Q: The target is a DUF951 domain-containing protein from Chloroflexota, possibly a single domain of it: MSDIRVSRSKGPVALYLDDIVVLRKPHPCGGDTWRIVRLGADIGLRCVTCSRRVLVARASVERDIKRFVERGPLAPAD

The starting antibody Fv is: VH: EVQLVESGGGLVQPGGSLRLSCAASGFTIRTYHIHWVRQAPGKGLEWVGWIIPLIDKTNYADSVKGRFTISADTSKNTAYLQMNSLRAEDTAVYYCAREPSADELKDPGSAALAYWGQGTLVTVSS VL: DIQMTQSPSSLSASVGDRVTITCRASQDIYNFLAWYQQKPGKAPKLLIYSASYLQSGVPSRFSGSGSGTDFTLTISSLQPEDFATYYCQQEYSSSRTFGQGTKVEIK

Computed backbone of the complex, before any changes:
């Protein structure tokens, strides 16, 4: 059972290319599910629904992640 | 290695139906957009549609909306193209294709079609 | 839908020639454009993604340029194995329209 409650980010969360995340704020197309396609100080996100790409400050992404749907191939095993 | 293999093509009369399969190996299809692209004899490439199995979303070209349905069975690692109300102009080689992983690219986020099957021929003839 | 228009529809050139093929989008697609090569009886092969990035295993004589609405594929020195049809495709929107193709014939 997960007892992890994310009330606020305290520091960098490990993000990996091809992670698939649900963000709290949806894209204007109505989709809320995103693939991480770029890492760095800005995170590249690609909307799974409409394919639109955006760059978002890492801190904003870390605060906005509701959950991880799938971890990319380089992410540590569960 | 990533492979895609189409099957199910053949001869069908106008108004008929046919289901194509795209069997994937070397990756799991759940989190990838799987595309269908067709090519009529002597003609160019025409995008047909895609599915992203993770969220069960599809998109279609206007030329096939309402007649074609794309689906996936993740337990069989296979995507499908159900074609109904077939017309002579649907005669084509049908390919399935997959977008790259972000870690395969020097410019991340490309939605290009990096992997293609060999194609399966559908002939709609009266 | 975003319309993709290639020019020319076909061309003939000699081995060693510099060949250019253009692709125009009906709206701004930034750099989200791919180029494919297709030989008769074969599936298409990705050459260029994101307008200018060379796919792994593609010879360096191929290059892509452009952004916005106007894009170019260049073959710097045409080889006999480059006889093929070339397609552009926009990778910007959720629909993935192709150009009509350019057939390159080797003399």
């Amino acid at each position: 059972m997960s007892d992890i409650r994310v009330s606020r980010s305290k520091g960098p969360v490990a993000l990996y290319l091809d992670d698939i995340v649900v963000l709290r704020k949806p894209h204007p197309c109505g989709g809320d599910t995103w693939r991480i396609v770029r890492l760095g100080a800005d995170i590249g996100l690609r909307c799974v629904t409409c394919s639109r790409r955006v760059l978002v400050a890492r801190a904003s992404v870390e605060r906005d992640i509701k959950r991880f749907v799938e971890r990319g191939p380089l992410a540590p095993a569960d | 290695e990533v492979q895609l293999v189409e099957s199910g093509g053949g001869l069908v009369q106008p108004g008929g139906s046919l289901r194509l399969s795209c069997a994937a190996s070397g990756f799991t299809i759940r989190t990838y957009h799987i595309h269908w692209v067709r090519q009529a004899p002597g003609k160019g490439l025409e995008w047909v549609g895609w599915i992203i199995p993770l969220i069960d979303k599809t998109n279609y070209a206007d030329s096939v909306k309402g007649r074609f349905t794309i689906s996936a069975d993740t337990s069989k690692n296979t995507a499908y193209l159900q074609m109904n109300s077939l017309r002579a102009e649907d005669t084509a080689v049908y390919y399935c294709a997959r977008e790259p992983s972000a870690d395969e690219l020097k410019d991340p986020g490309s939605a290009a079609l990096a992997y293609w099957g060999q194609g399966t021929l559908v002939t709609v003839s009266s | 839908d975003i319309q993709m228009t290639q020019s020319p529809s076909s061309l003939s050139a000699s081995v060693g020639d510099r060949v250019t093929i253009t692709c125009r989008a009906s709206q701004d697609i930034y750099n989200f454009l791919a180029w494919y090569q297709q030989k008769p009886g074969k599936a298409p092969k990705l050459l260029i993604y994101s307008a200018s990035y060379l796919q792994s295993g593609v010879p360096s004589r191929f290059s892509g340029s452009g952004s916005g609405t106007d894009f170019t594929l260049t073959i710097s020195s045409l080889q006999p194995e480059d006889f093929a049809t070339y397609y552009c495709q926009q990778e910007y929107s959720s629909s993935r329209t192709f150009g009509q193709g350019t057939k390159v014939e080797i003399k």

How does it sit?

A: Its heavy (H:) and light (L:) chains are each numbered sequentially, and unprefixed residues are the target's. CDR-H1 meets Ile20, Arg35 and Glu70 on the target's strands, while CDR-H2 covers Val48 in a loop. CDR-H3 reaches Asp18, Val37, Arg46 and Arg53, and the light chain meets Cys50 through Arg53. Every structure and outcome here is a model's prediction, untested by experiment.

Q: In CDR-H3, H:Asp103 lies near the like-charged Asp18. In CDR-L3, L:Arg96 lies near Arg46 and hydrogen-bonds to Ser51. Does swapping H:aspartate 103 to asparagine and L:arginine 96 to leucine weaken or strengthen the grip?

A: Neither, the predicted grip is essentially unchanged. H:Asn103 grazes Leu17, Asp18 and Pro73, and L:Leu96 has no lasting contact. Relieved repulsion may offset the lost hydrogen bond.

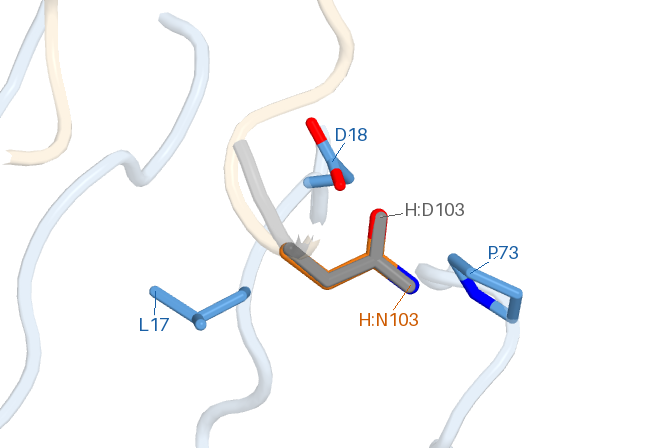
H:Asp103 to asparagine beside Leu17, Asp18 and Pro73, with the old side chain gray, the new orange and target residues blue. Dashes in these pictures mark polar contacts in a single prediction; a bond that most other predictions lack is treated as absent in the text.

Q: H:Arg30 in CDR-H1 forms a salt bridge with Glu70, and H:Leu54 in CDR-H2 rests against Ile20 and Val69. Do H:arginine 30 to serine and H:leucine 54 to aspartate damage the interface?

A: Yes, predicted binding suffers badly, and the candidate has no reliable pose. Losing the bridge while putting a charge against hydrophobic residues is a plausible cause.

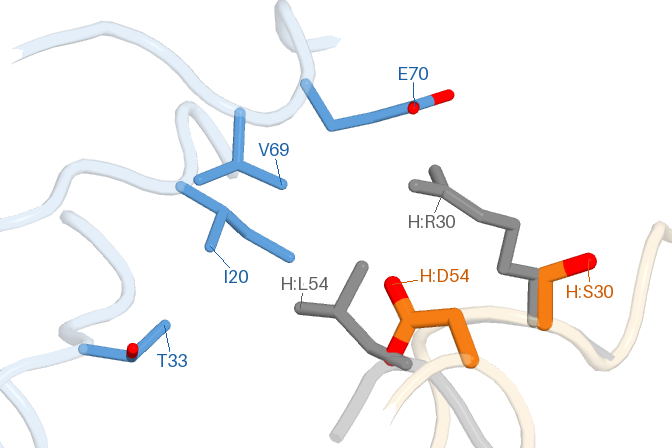
H:Arg30 to serine and H:Leu54 to aspartate, laid onto the earlier pose near Ile20, Val69 and Glu70.

Q: H:Thr31 nestles against Ile20 and Glu70, with a backbone hydrogen bond to Arg35. Does binding survive H:threonine 31 to tryptophan intact?

A: No, it is predicted to weaken sharply, with no dependable placement. The indole is probably too large for this spot.

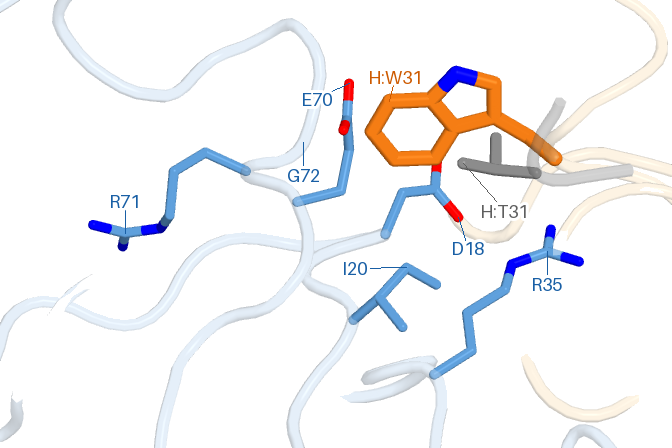
H:Thr31 to tryptophan near Ile20, Arg35 and Glu70.

Q: H:Asp103 still faces Asp18, while nearby H:Lys106 has no stable contact. What do H:aspartate 103 to serine and H:lysine 106 to glutamate do to the grip?

A: They strengthen it in the model, and this becomes the running best. H:Ser103 hydrogen-bonds to Asp18 through backbone and side chain, while H:Glu106 stays clear, and some packing against Leu17 and Val48 is lost. Trading repulsion for hydrogen bonds likely helps, though neither swap is isolated.

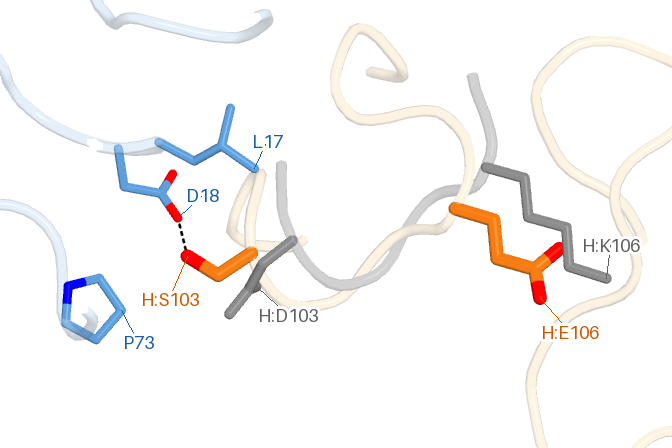
H:Asp103 to serine and H:Lys106 to glutamate, with Leu17, Asp18 and Pro73.

Q: H:Arg30 bridges to Glu70, and H:Ser101 in CDR-H3 brushes Asp18. Is the interface harmed by H:arginine 30 to lysine and H:serine 101 to asparagine?

A: No, predicted binding holds. H:Lys30 loses the bridge, H:Asn101 leans on Asp18, and H:Ser103 reaches Leu74. The bridge may be dispensable, or the new contacts may compensate.

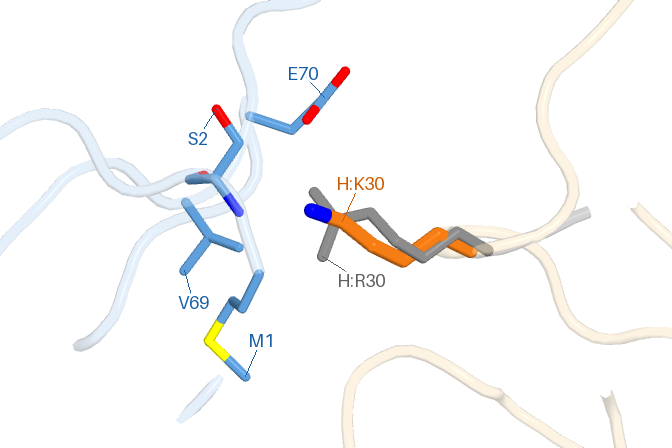
H:Arg30 to lysine near Val69 and Glu70.

Q: In the running best, L:Glu91 and L:Tyr92 of CDR-L3 both make backbone hydrogen bonds to Arg53. Does binding withstand L:glutamate 91 to methionine and L:tyrosine 92 to glutamine?

A: No, it weakens in the prediction. L:Met91 loses steady contact and L:Gln92 only skims Arg52. Both bonds to Arg53 go, perhaps because the loop shifts, and added contacts at Val48, Thr49 and Ser51 apparently cannot compensate.

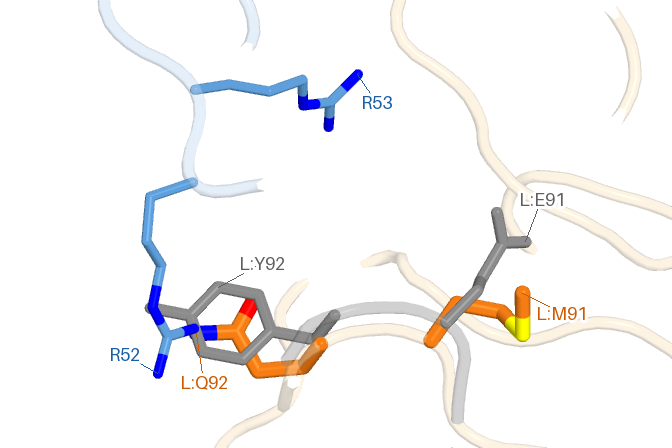
L:Glu91 to methionine and L:Tyr92 to glutamine beside Arg52 and Arg53.

Q: H:Ser101 only brushes Asp18. Does H:serine 101 to alanine loosen or tighten the grip?

A: Neither, according to the model. Alanine brushes Asp18 too, and H:Ser103 picks up Leu74. The hydroxyl seems unnecessary.

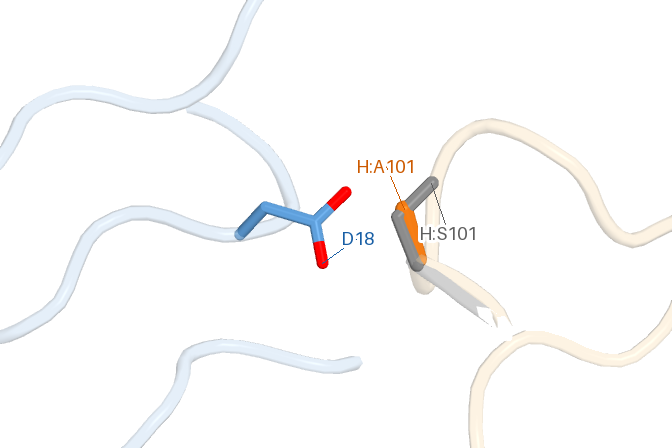
H:Ser101 to alanine beside Asp18.

Q: H:Thr31 touches Ile20, Arg35 and Glu70, and H:Gly109 in CDR-H3 bonds to Arg53 through its backbone. Do H:threonine 31 to serine and H:glycine 109 to arginine damage the interface?

A: No, binding is expected to hold. H:Ser31 keeps Arg35 and Glu70 but loses Ile20. H:Arg109 keeps the backbone bond and adds contact with Val37.

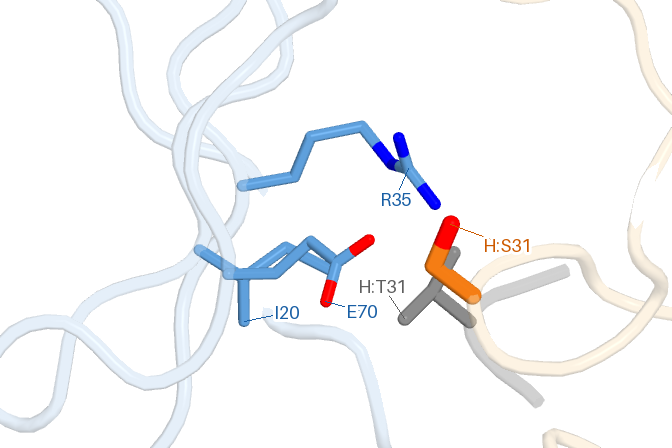
H:Thr31 to serine with Ile20, Arg35 and Glu70.

Q: Does binding survive H:threonine 31 to serine alone, at that same spot?

A: Yes, intact in the prediction. Serine again holds Arg35 and Glu70, and H:Ala102 regains Leu17. Threonine's methyl group appears to matter little.

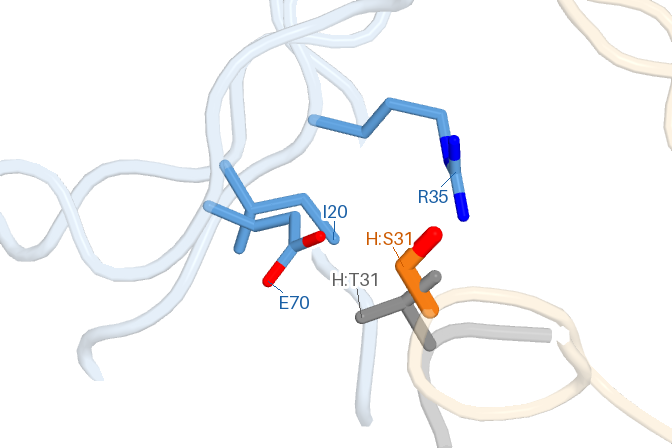
H:Thr31 to serine as a single swap, beside Ile20, Arg35 and Glu70.

Q: H:Tyr32 in CDR-H1 grazes Arg35, and H:Gly109 bonds to Arg53. Do H:tyrosine 32 to phenylalanine and H:glycine 109 to arginine weaken or strengthen the grip?

A: Neither, the computed grip is about the same. H:Phe32 still grazes Arg35, and H:Arg109 meets Val37 while keeping its bond, which needs no particular side chain.

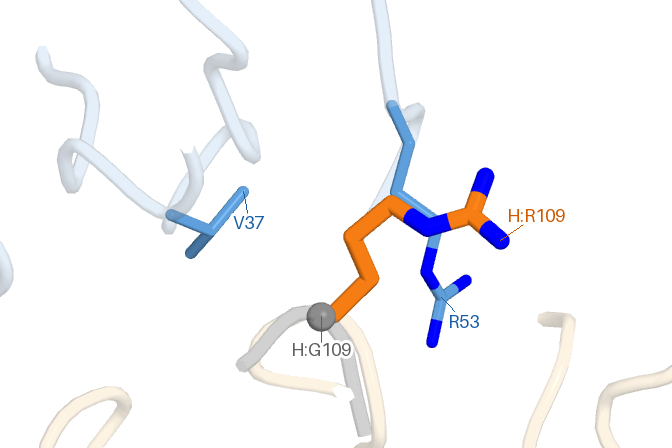
H:Gly109 to arginine with Val37 and Arg53.

Q: H:Ala102 lies against Val37, and both it and H:Ser103 hydrogen-bond to Asp18. Do H:alanine 102 to tryptophan and H:serine 103 to lysine hurt the interface?

A: Yes, predicted binding suffers greatly. H:Trp102 bonds to Asp18 and spreads over Leu17, Pro73 and Leu74, but H:Lys103 merely grazes Pro73. Arg53 gains a salt bridge to H:Asp107 yet loses its bonds to L:Glu91 and L:Tyr92. The added bulk may displace the binder.

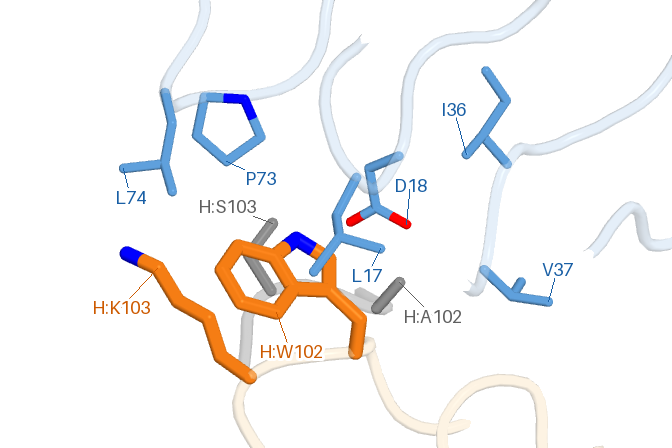
H:Ala102 to tryptophan and H:Ser103 to lysine among Leu17, Asp18, Val37, Pro73 and Leu74.

Q: H:Thr31 sits against Ile20 and Glu70, and L:Ser93 in CDR-L3 skims Ser51. Does binding come through H:threonine 31 to glutamate and L:serine 93 to threonine intact?

A: No, it is predicted to weaken severely, leaving no trustworthy pose. A longer, negative side chain beside Glu70 is the likelier culprit, though the swaps are not separated.

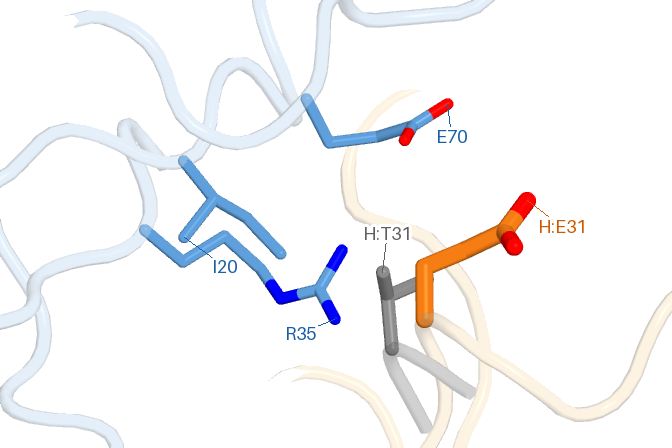
H:Thr31 to glutamate near Ile20, Arg35 and Glu70.

Q: L:Arg96 remains near the positive Arg46. Which way does L:arginine 96 to asparagine move the grip?

A: It weakens the modelled grip. Asparagine makes no steady contact. CDR-H2 gains at Val48 and Thr49 but loses Ile20, and L:Glu91 and L:Tyr92 release Arg53. Arginine may support CDR-L3, in which case the earlier leucine either substituted adequately or had its cost masked by the accompanying swap.

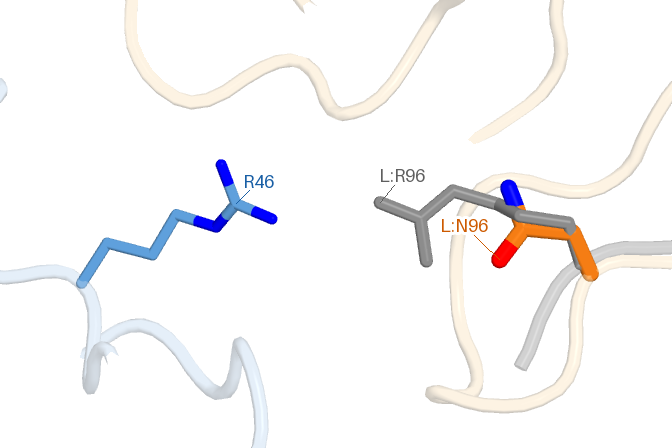
L:Arg96 to asparagine near Arg46.

Q: H:Tyr32 has just its light touch on Arg35. Does H:tyrosine 32 to leucine damage the interface?

A: No, predicted binding benefits, making this the running best. Leucine touches Arg35 just as lightly, while H:Trp50 now meets Thr49. The local contacts do not explain the gain.

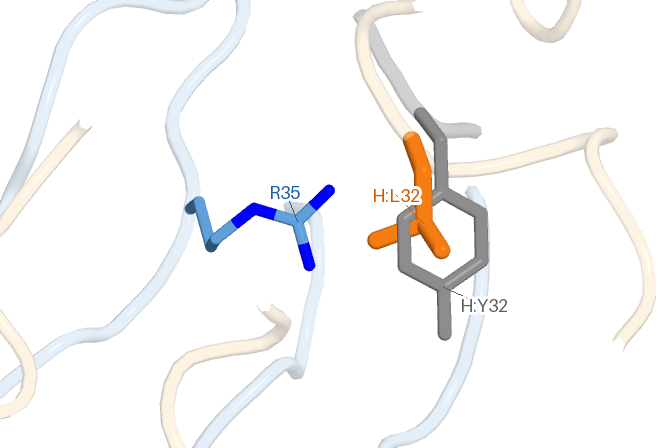
H:Tyr32 to leucine beside Arg35.

Q: H:Leu54 rests on Ile20 and Val69, and H:Ser101 brushes Asp18. Does binding survive H:leucine 54 to valine and H:serine 101 to alanine?

A: Yes, and it improves in the model, so both join the running best. H:Val54 only skims Val69 and Glu70, and H:Ala101 still brushes Asp18. The alanine alone was neutral earlier, which points toward valine, although reduced contact offers no clear reason.

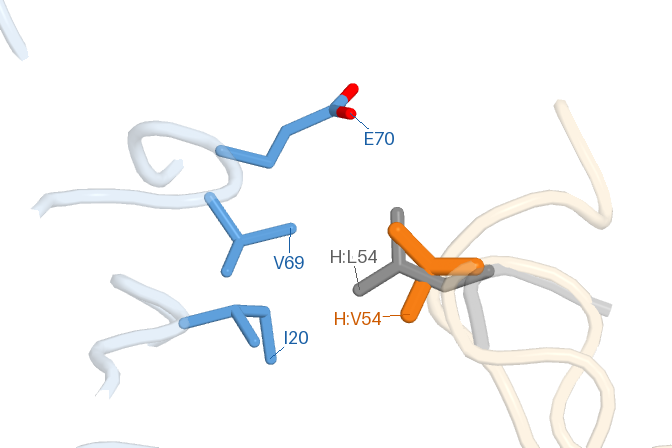
H:Leu54 to valine near Ile20, Val69 and Glu70.

Q: H:Leu32 grazes Arg35, and H:Lys57 in CDR-H2 grazes Thr49. Do H:leucine 32 to histidine and H:lysine 57 to glutamine weaken or strengthen the grip?

A: They weaken the predicted grip, even though H:Gln57 presses against Thr49 and hydrogen-bonds to it. H:His32 still grazes Arg35. Giving up the helpful leucine may be responsible.

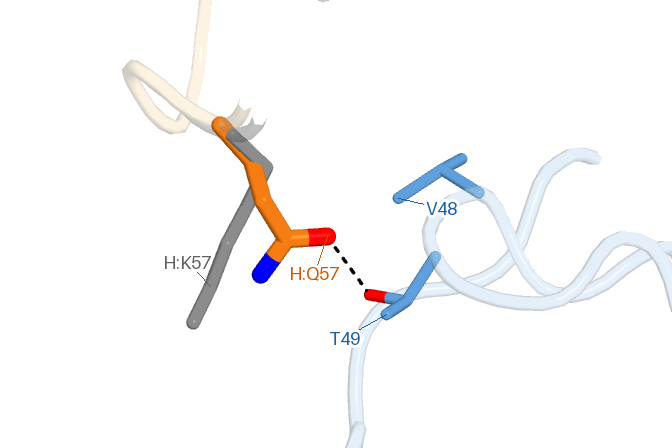
H:Lys57 to glutamine with Val48 and Thr49.

Q: H:Thr31 still touches Ile20, Arg35 and Glu70, and H:Gly109 bonds to Arg53. Do H:threonine 31 to serine and H:glycine 109 to glutamate damage the interface?

A: No, computed binding holds. Serine behaves as before, and H:Glu109 keeps the backbone bond while taking over Val37 from H:Pro108. This position seems to tolerate either charge.

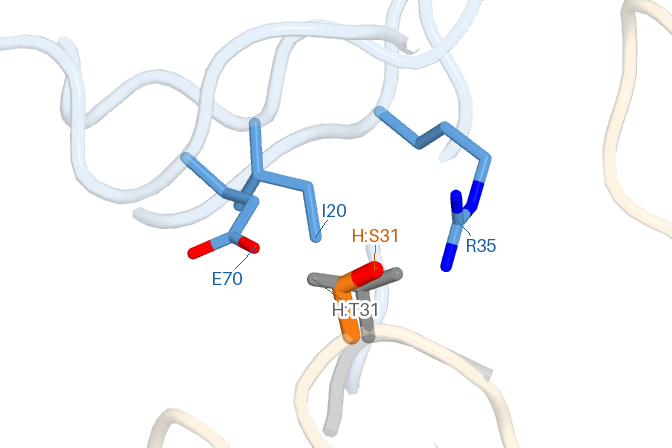
H:Thr31 to serine among Ile20, Arg35 and Glu70.

Q: Which design is best overall?

A: The one carrying H:Leu32, H:Val54, H:Ala101, H:Ser103 and H:Glu106. It is predicted to bind far better than the start, with a confidently modelled interface: VH: EVQLVESGGGLVQPGGSLRLSCAASGFTIRTLHIHWVRQAPGKGLEWVGWIIPVIDKTNYADSVKGRFTISADTSKNTAYLQMNSLRAEDTAVYYCAREPAASELEDPGSAALAYWGQGTLVTVSS VL: DIQMTQSPSSLSASVGDRVTITCRASQDIYNFLAWYQQKPGKAPKLLIYSASYLQSGVPSRFSGSGSGTDFTLTISSLQPEDFATYYCQQEYSSSRTFGQGTKVEIK

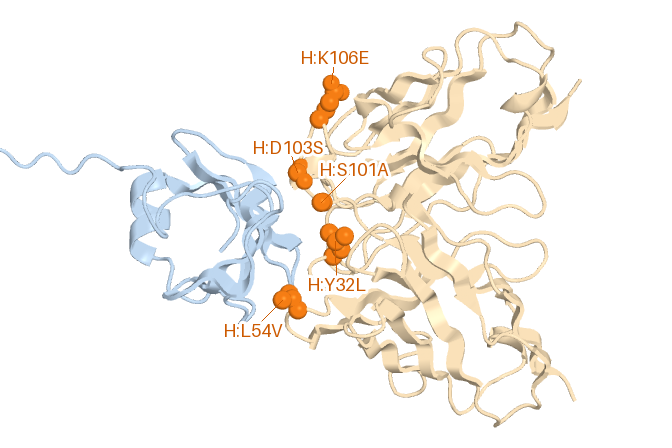
The final complex, with the target pale blue, the binder pale orange and changed side chains as orange spheres.

Q: What does this target want from a binder?

A: The predictions favor small residues at H:102 and H:103 that hydrogen-bond to Asp18, and threonine or serine at H:31 against Arg35 and Glu70. They favor keeping the backbone bonds from L:Glu91, L:Tyr92 and H:109 to Arg53, and retaining L:Arg96 despite its charge. Leucine suits H:32, and valine appears to suit H:54. H:Glu99 pairs with Arg46, and H:His33 and H:Ile55 cover Val48, though none of these is varied.

The predictions disfavor tryptophan at H:31 and, less certainly because the swaps come in pairs, acids at H:31 or H:54 and bulk at H:102 and H:103. Extra contacts alone do not reliably improve predicted binding.